# A nanobody against a bacterial fatty acid kinase subunit A-like domain

A phenylalanine on a target helix, right beside a glutamate, marks this site: the starting nanobody gathers aromatic, aliphatic and charged side chains around its ring. The target is a bacterial fatty acid kinase subunit A-like middle domain-containing protein, and the sequence here may be one domain of it. All structures and binding outcomes below come from computation, and none has been measured.

Target sequence: MRRYVLEFVLDTHNASLETIRNSLVEFGDCLQISRINQETAGDSESFKIQIQTEEPTAIFDICSEFGRIKSVKINENGG

Starting nanobody (VHH, 116 residues): EVQLVESGGGLVQAGGSLGLSCSASGLTSSIVFTGWYRQAPGKQREFVARIFKSGVTRYADTVKGRFTISRDNAKNTVYLQMNSLKPEDTAVYYCSSTTPQGGEYWGQGTLVTVSS

The two are predicted to dock like this:
Amino acid sequence: MRRYVLEFVLDTHNASLETIRNSLVEFGDCLQISRINQETAGDSESFKIQIQTEEPTAIFDICSEFGRIKSVKINENGG
Amino acid sequence: EVQLVESGGGLVQAGGSLGLSCSASGLTSSIVFTGWYRQAPGKQREFVARIFKSGVTRYADTVKGRFTISRDNAKNTVYLQMNSLKPEDTAVYYCSSTTPQGGEYWGQGTLVTVSS
């Protein structure tokens, strides 16, 4: 299986960081989730997500249930 | 509000098969994933399998290759097909559904006993 380094932004209205982490942790390694500065309005949150995975489609399918995926960078591993 | 009801538990011989069902009612449109967990007497509850709204699945290593989780959206029902059962699979099996906010709904559980 090819291994990918994924980096993207997830804009969500009502998903918690813990739920996002728990949904993704079994699909890859080096999972990092950080909150991006959000606008002052309401419940909207944006998360920067980085993960190394052999299953990039699964990551995106799961995340689409939480919100809108933006700013996608996908690198195959150097080899 | 979501209500979950498990069914299909019972007594089965080692090496046999059993199918569990988890029927959901209420406002199910907000559920991100549904999973099966089990708890044997005197032990902590452990993860068994999970299915996301997208259809992506995951399994605990101890059941991988033997158990299959699936969903029938028309019936709002999640299934756990258990094959090649072992005595160590004996437990109360619970289904649970999780919201994007991390809220959880739980069923009452169904007992599975695997005799040698």

Numbering is sequential along each chain and follows no antibody scheme. That phenylalanine is the target's Phe27, which forms a hydrophobic surface with Ala58, Ile62 and Phe66. The target's Glu26, Glu55, Asp61 and Glu65 add negative charge, and its Asn14, Ala15 and Ser16 form a loop ahead of helical Thr19. The binder meets this site mainly through CDR2 and CDR3. Each variant is built on and compared with the template, meaning the best design so far.

## Q101D

The binder's Gln101, in CDR3, rests against the target's Asn14 and hydrogen-bonds to its backbone. With aspartate here, the variant scores below the template and is dropped. The model cannot place it reliably on the target. A shorter side chain without an amide donor may anchor this version of the loop less well, but no contacts are available to confirm that.

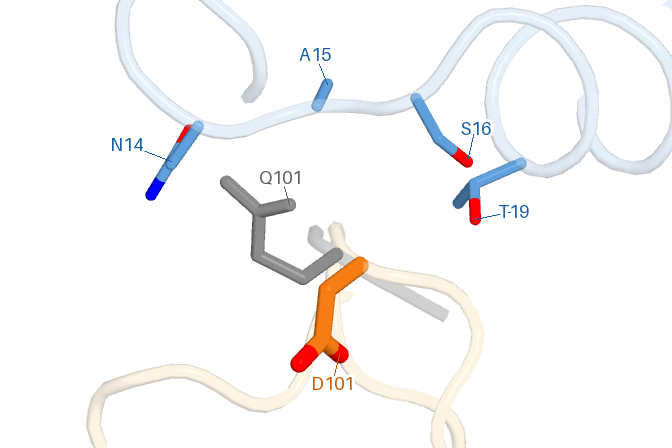
Q101D beside the target's Asn14, Ala15, Ser16 and Thr19, with the old side chain in gray, the new one in orange and target residues in blue. Dashes in these pictures mark polar contacts in a single prediction; the discussion ignores those that don't recur across predictions.

## Q101E

Glutamate keeps the length of the binder's Gln101 but replaces the amide group that lies against the target's Asn14 with a carboxylate. This mutation is computed to be favorable and enters the template. Glu101 still touches Asn14, although its backbone hydrogen bond is gone, as is one from the binder's Arg58 to the backbone of the target's Glu26. The glutamine's bond is evidently dispensable, and the contacts do not explain the gain.

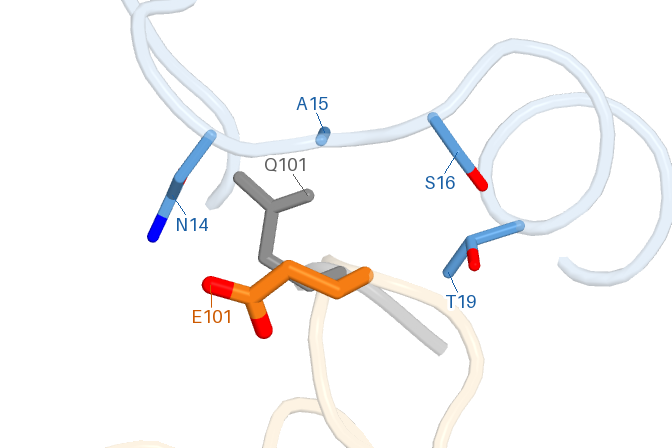
Q101E with the target's Asn14, Ala15, Ser16 and Thr19.

## R50N

In the template, the binder's Arg50 in CDR2 forms a salt bridge with the target's Glu26. Asparagine in its place scores far below the template, so arginine stays. No dependable binding mode emerges. Being short and neutral, asparagine probably supplies neither the reach nor the charge that the glutamate calls for.

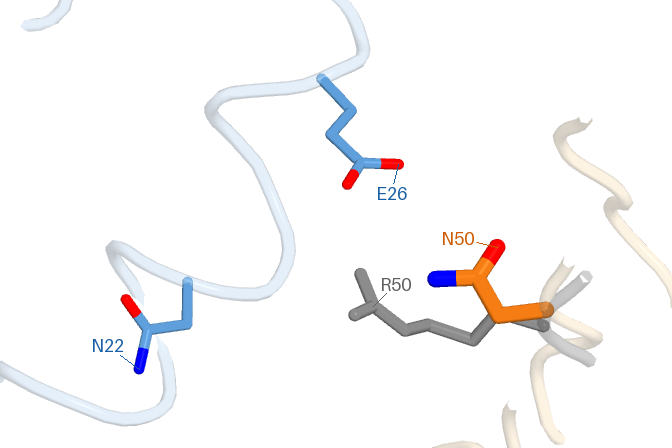
R50N near the target's Asn22 and Glu26.

## S54N

The binder's Ser54, also in CDR2, sits against the target's Asp61. Changing it to asparagine is computed to be strongly unfavorable, and the mutation is discarded. The variant's position on the target is uncertain. One plausible reading is that the loop runs too close to the helix here to admit a larger side chain.

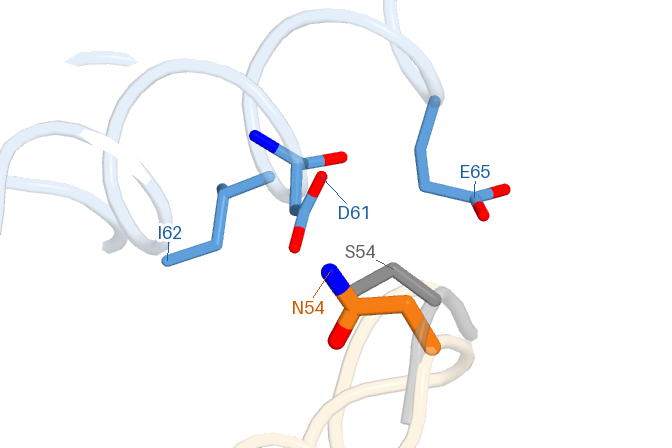
S54N alongside the target's Asp61, Ile62 and Glu65.

## T57I

Thr57 in the binder's CDR2 only grazes the target's Phe27. The isoleucine variant scores above the template and replaces it. Ile57 has no persistent contact with the target, but the neighboring Arg58 recovers its hydrogen bond to the backbone of the target's Glu26. The benefit is probably indirect: isoleucine keeps threonine's branched shape, suits an extended backbone and may steady the residues on either side.

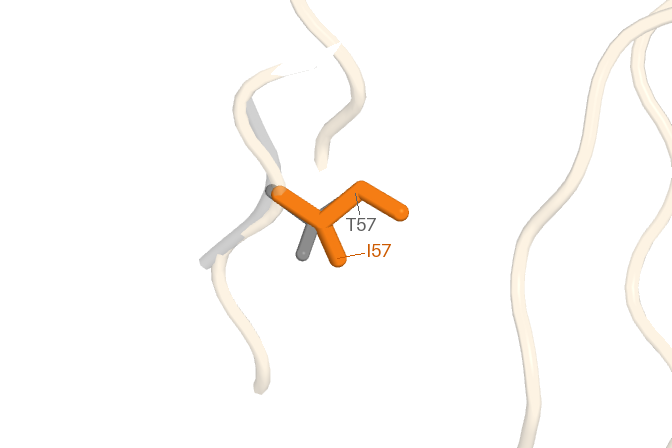
T57I, with no target residue close enough to be drawn.

## K53R

The binder's Lys53 lies against the target's Glu65, and arginine preserves its positive charge. The result falls below the template, which keeps lysine. Arg53 nevertheless maintains the contact and adds a salt bridge to Glu65, so the contacts alone do not account for the decline. An ion pair can cost as much in lost hydration and side-chain freedom as it returns, which may apply here.

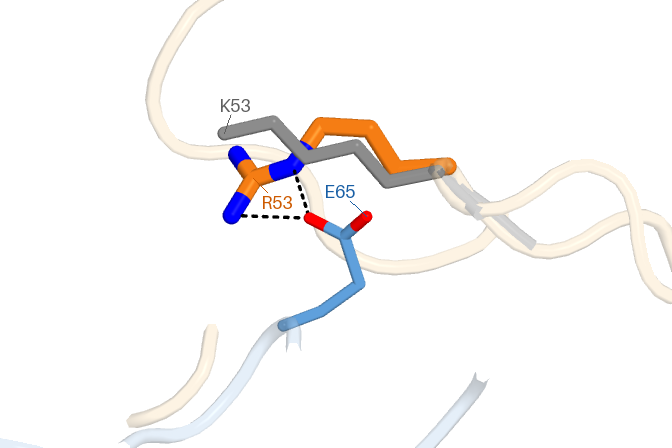
K53R next to the target's Glu65.

## P100L

Pro100, in the binder's CDR3, touches the target's Asn14 and Ala15, and its backbone hydrogen-bonds to Thr19 and to the backbone of Ser16. Leucine at this position scores far above the template and is carried forward.

Leu100 keeps the Ala15 contact and the Ser16 backbone bond, and now reaches the target's Phe66. It gives up Asn14 and the Thr19 bond. Elsewhere, the binder's Gly102 also loses its bond to Thr19, and Ser54 loses a contact with the target's Glu65. The likely explanation is that a longer nonpolar side chain connects CDR3 to the hydrophobic surface, and that this burial outweighs the lost polar interactions. Removing proline's backbone restraint may contribute too.

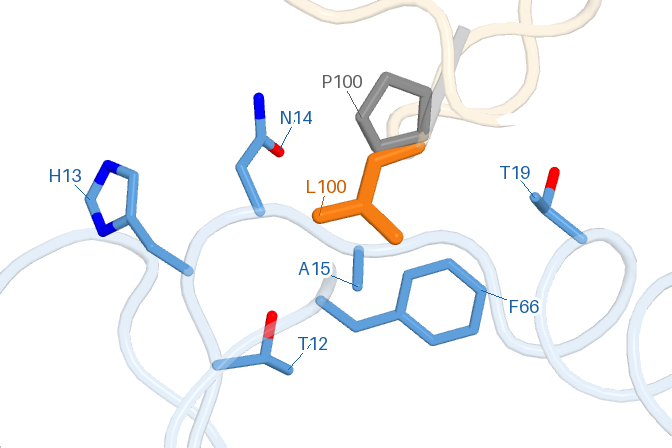
P100L among the target's Thr12, His13, Asn14, Ala15, Thr19 and Phe66.

## F33Y

The binder's Phe33, in CDR1, makes only glancing contact with the target's Ser23. Adding a hydroxyl to make tyrosine leaves the variant about level with the template, and phenylalanine remains. Tyr33 brushes the target's Asn22 and Ser23 without engaging either, which suggests that the hydroxyl finds no useful partner.

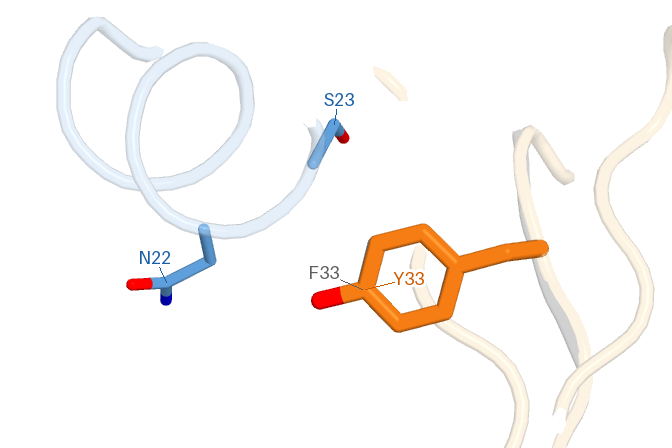
F33Y near the target's Asn22 and Ser23.

## E101D

Aspartate shortens the binder's Glu101, which rests on the target's Asn14, by one methylene. The computed outcome is essentially unchanged, so the template keeps glutamate. Asp101 only skims the target's Asn14 and Ser16, and the binder's Arg58 loses a salt bridge with the target's Glu26.

Aspartate scores below glutamine in the starting design, yet matches glutamate here. Perhaps Leu100 now secures the loop well enough to make its neighbor's length less important, although the two backgrounds also differ at position 57.

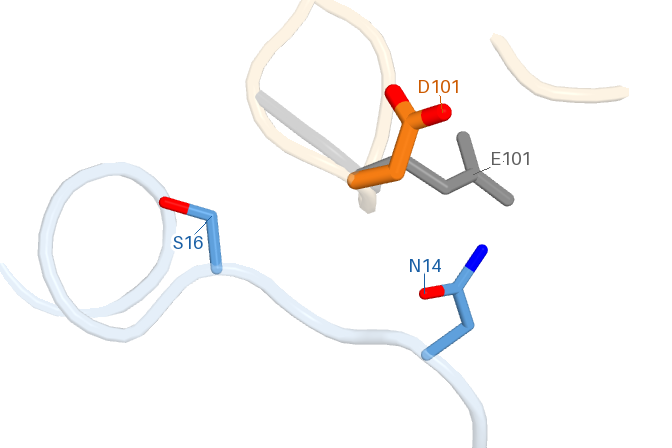
E101D with the target's Asn14 and Ser16.

## E101W

Tryptophan puts a large aromatic ring where the binder's Glu101 meets the target's Asn14. The mutation is computed to be strongly unfavorable and is left out. Trp101 has only faint contact with the target's Asn14, Ser16 and Thr19, while the backbones of the binder's Leu100 and Gly102 gain hydrogen bonds to Thr19. Those bonds do not rescue it. This polar edge probably offers the ring nowhere to bury itself.

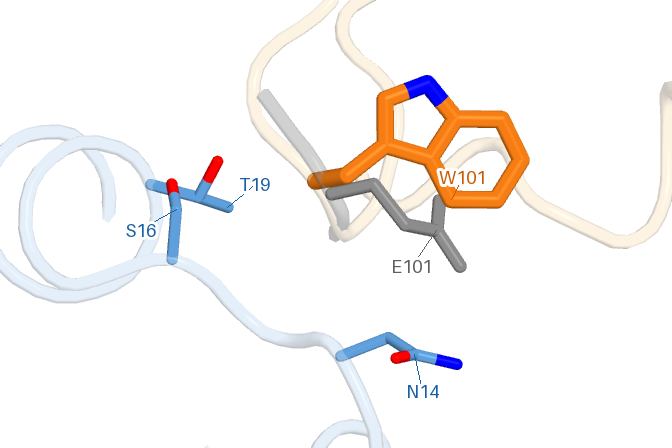
E101W beside the target's Asn14, Ser16 and Thr19.

## R50Y

Tyrosine replaces the binder's Arg50, the salt-bridge partner of the target's Glu26. The variant lands far below the template and is set aside. As with asparagine, the model finds no trustworthy pose. Since a small and a large neutral residue both fare badly, the likeliest requirement is a positive charge that can reach Glu26.

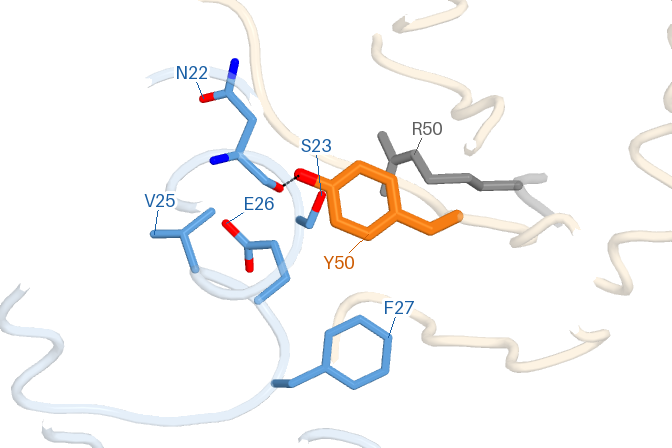
R50Y near the target's Asn22, Ser23, Val25, Glu26 and Phe27.

## F33L

Leucine removes the aromatic ring from the binder's Phe33, which lightly touches the target's Ser23. This scores on a par with the template and is not adopted. Leu33 has the same marginal contact with Ser23. Together with the tyrosine result, this suggests a peripheral position that accepts various sizable side chains.

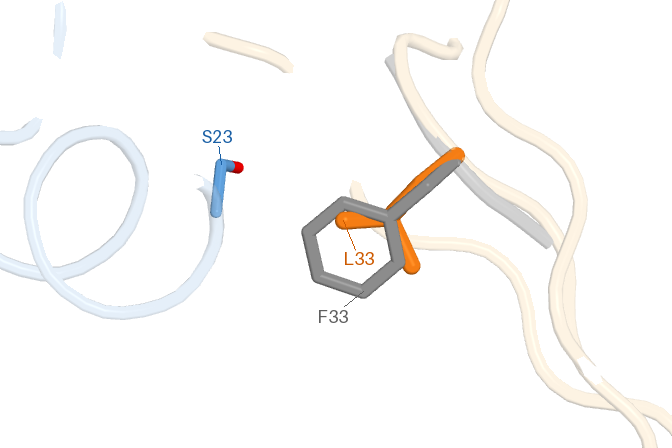
F33L next to the target's Ser23.

## F52W

The binder's Phe52, in CDR2, nestles against the target's Ser23, Phe27 and Ile62. Enlarging it to tryptophan is computed to be unfavorable, and phenylalanine is retained. Trp52 keeps those partners and extends to the target's Glu26, while the binder's Arg58 loses its salt bridge to that residue. The wider ring may crowd a space that phenylalanine already fills. The lost bridge is unlikely to be the whole reason, because E101D loses it without a clear penalty.

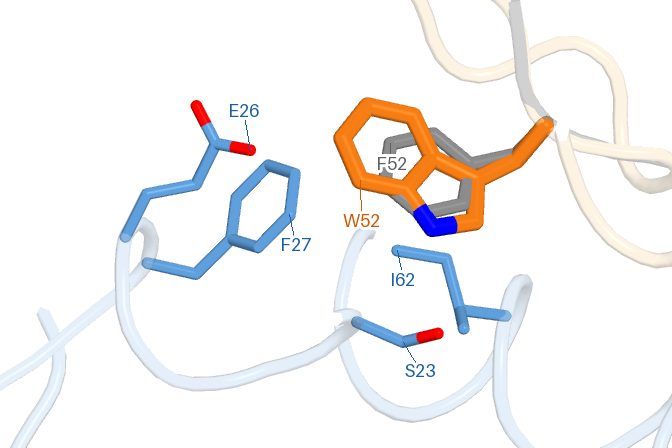
F52W against the target's Ser23, Glu26, Phe27 and Ile62.

## E101P

Proline takes the place of the binder's Glu101 and its contact with the target's Asn14. The variant scores far below the template, which is left as it is. No convincing complex is predicted. Proline restricts the backbone and removes an amide hydrogen, so it may distort CDR3 just where Leu100 pairs with the target's Ser16.

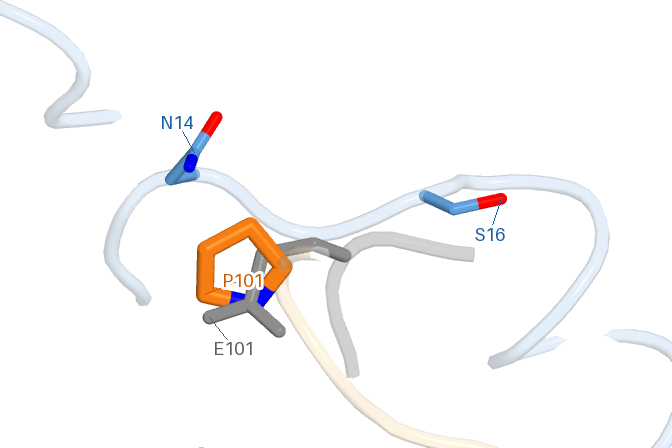
E101P laid onto the earlier design's pose, with the target's Asn14 and Ser16.

## V32L

Val32, in the binder's CDR1, presses against the target's Phe66. Lengthening it to leucine is computed to be strongly unfavorable, so valine stays. The pose is too uncertain for its contacts to be read. Both side chains are nonpolar, which points to shape: leucine may not fit, particularly with Leu100 already on the same target ring.

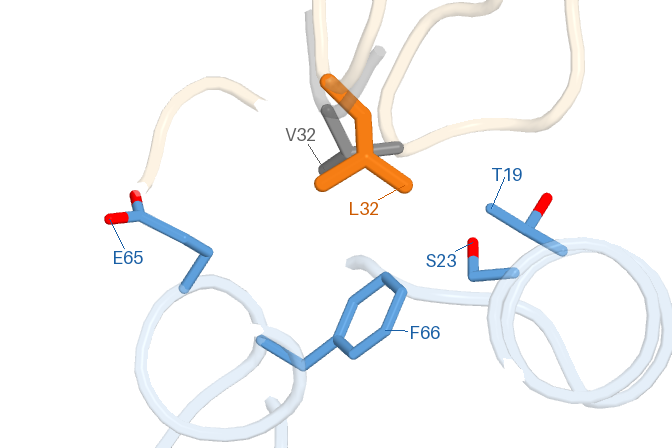
V32L near the target's Thr19, Ser23, Glu65 and Phe66.

## S54A

Alanine strips the hydroxyl from the binder's Ser54, which lies against the target's Asp61. The variant scores about the same as the template, and serine is kept. Ala54 preserves the Asp61 contact. Set beside the asparagine result, this suggests that small size matters here and the hydroxyl adds little.

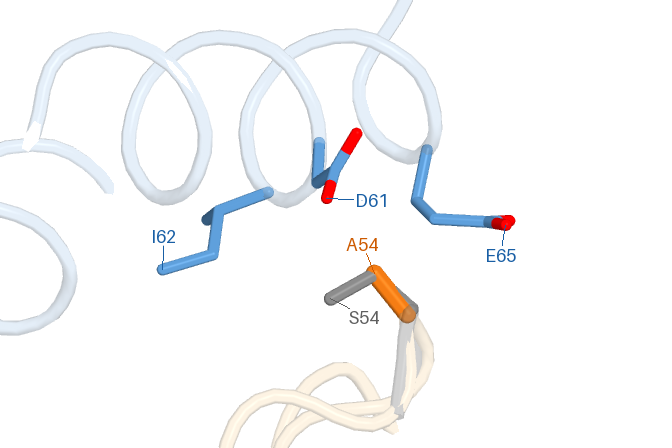
S54A alongside the target's Asp61, Ile62 and Glu65.

## The T57I/P100L/Q101E design

The best design carries T57I/P100L/Q101E. It scores far above the starting nanobody, with P100L providing the largest step, and its interface is predicted with confidence.

Final sequence: EVQLVESGGGLVQAGGSLGLSCSASGLTSSIVFTGWYRQAPGKQREFVARIFKSGVIRYADTVKGRFTISRDNAKNTVYLQMNSLKPEDTAVYYCSSTTLEGGEYWGQGTLVTVSS

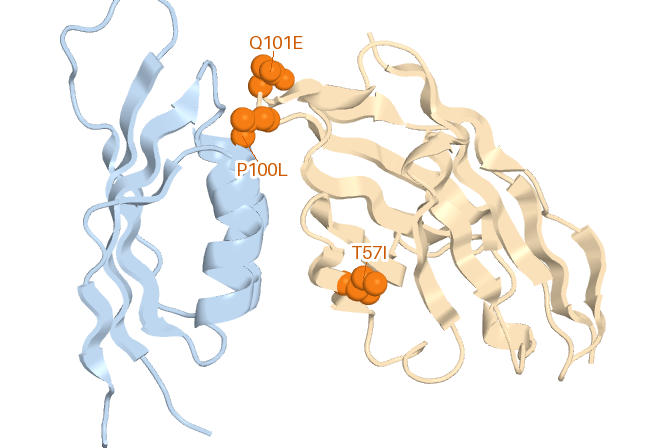
The whole final complex, with the target in pale blue, the binder in pale orange and side chains that differ from the start as orange spheres.

## What this target wants from a binder

The predictions favor closely fitted nonpolar side chains over the target's helices. The binder's Phe52 and Val56 cover the target's Phe27 and Ile62, while Val32 and Leu100 meet Phe66. Leucine improves on proline at 100, but extra bulk is unfavorable at 32 and 52. Val56 is untested.

Along the acidic rim, the predictions favor arginine at binder position 50, facing the target's Glu26. The binder's Arg58, also untested, bridges the target's Glu26 and Glu55. Lysine is preferred to arginine at 53, beside the target's Glu65, and position 54 is best kept as small as serine or alanine against Asp61.

In CDR3, the modelled backbone bonds run from the binder's Leu100 to the target's Ser16 and from Thr99 to the target's Thr19. Glutamate suits position 101, and aspartate does about as well in the final background. Isoleucine at 57 appears to help indirectly, and position 33 tolerates both substitutions tried.

The computed results argue against neutral replacements at 50, asparagine at 54, and tryptophan or proline at 101. They also argue against choosing a mutation just because it adds a hydrogen bond or salt bridge, since K53R and E101W gain such interactions and still score below their templates.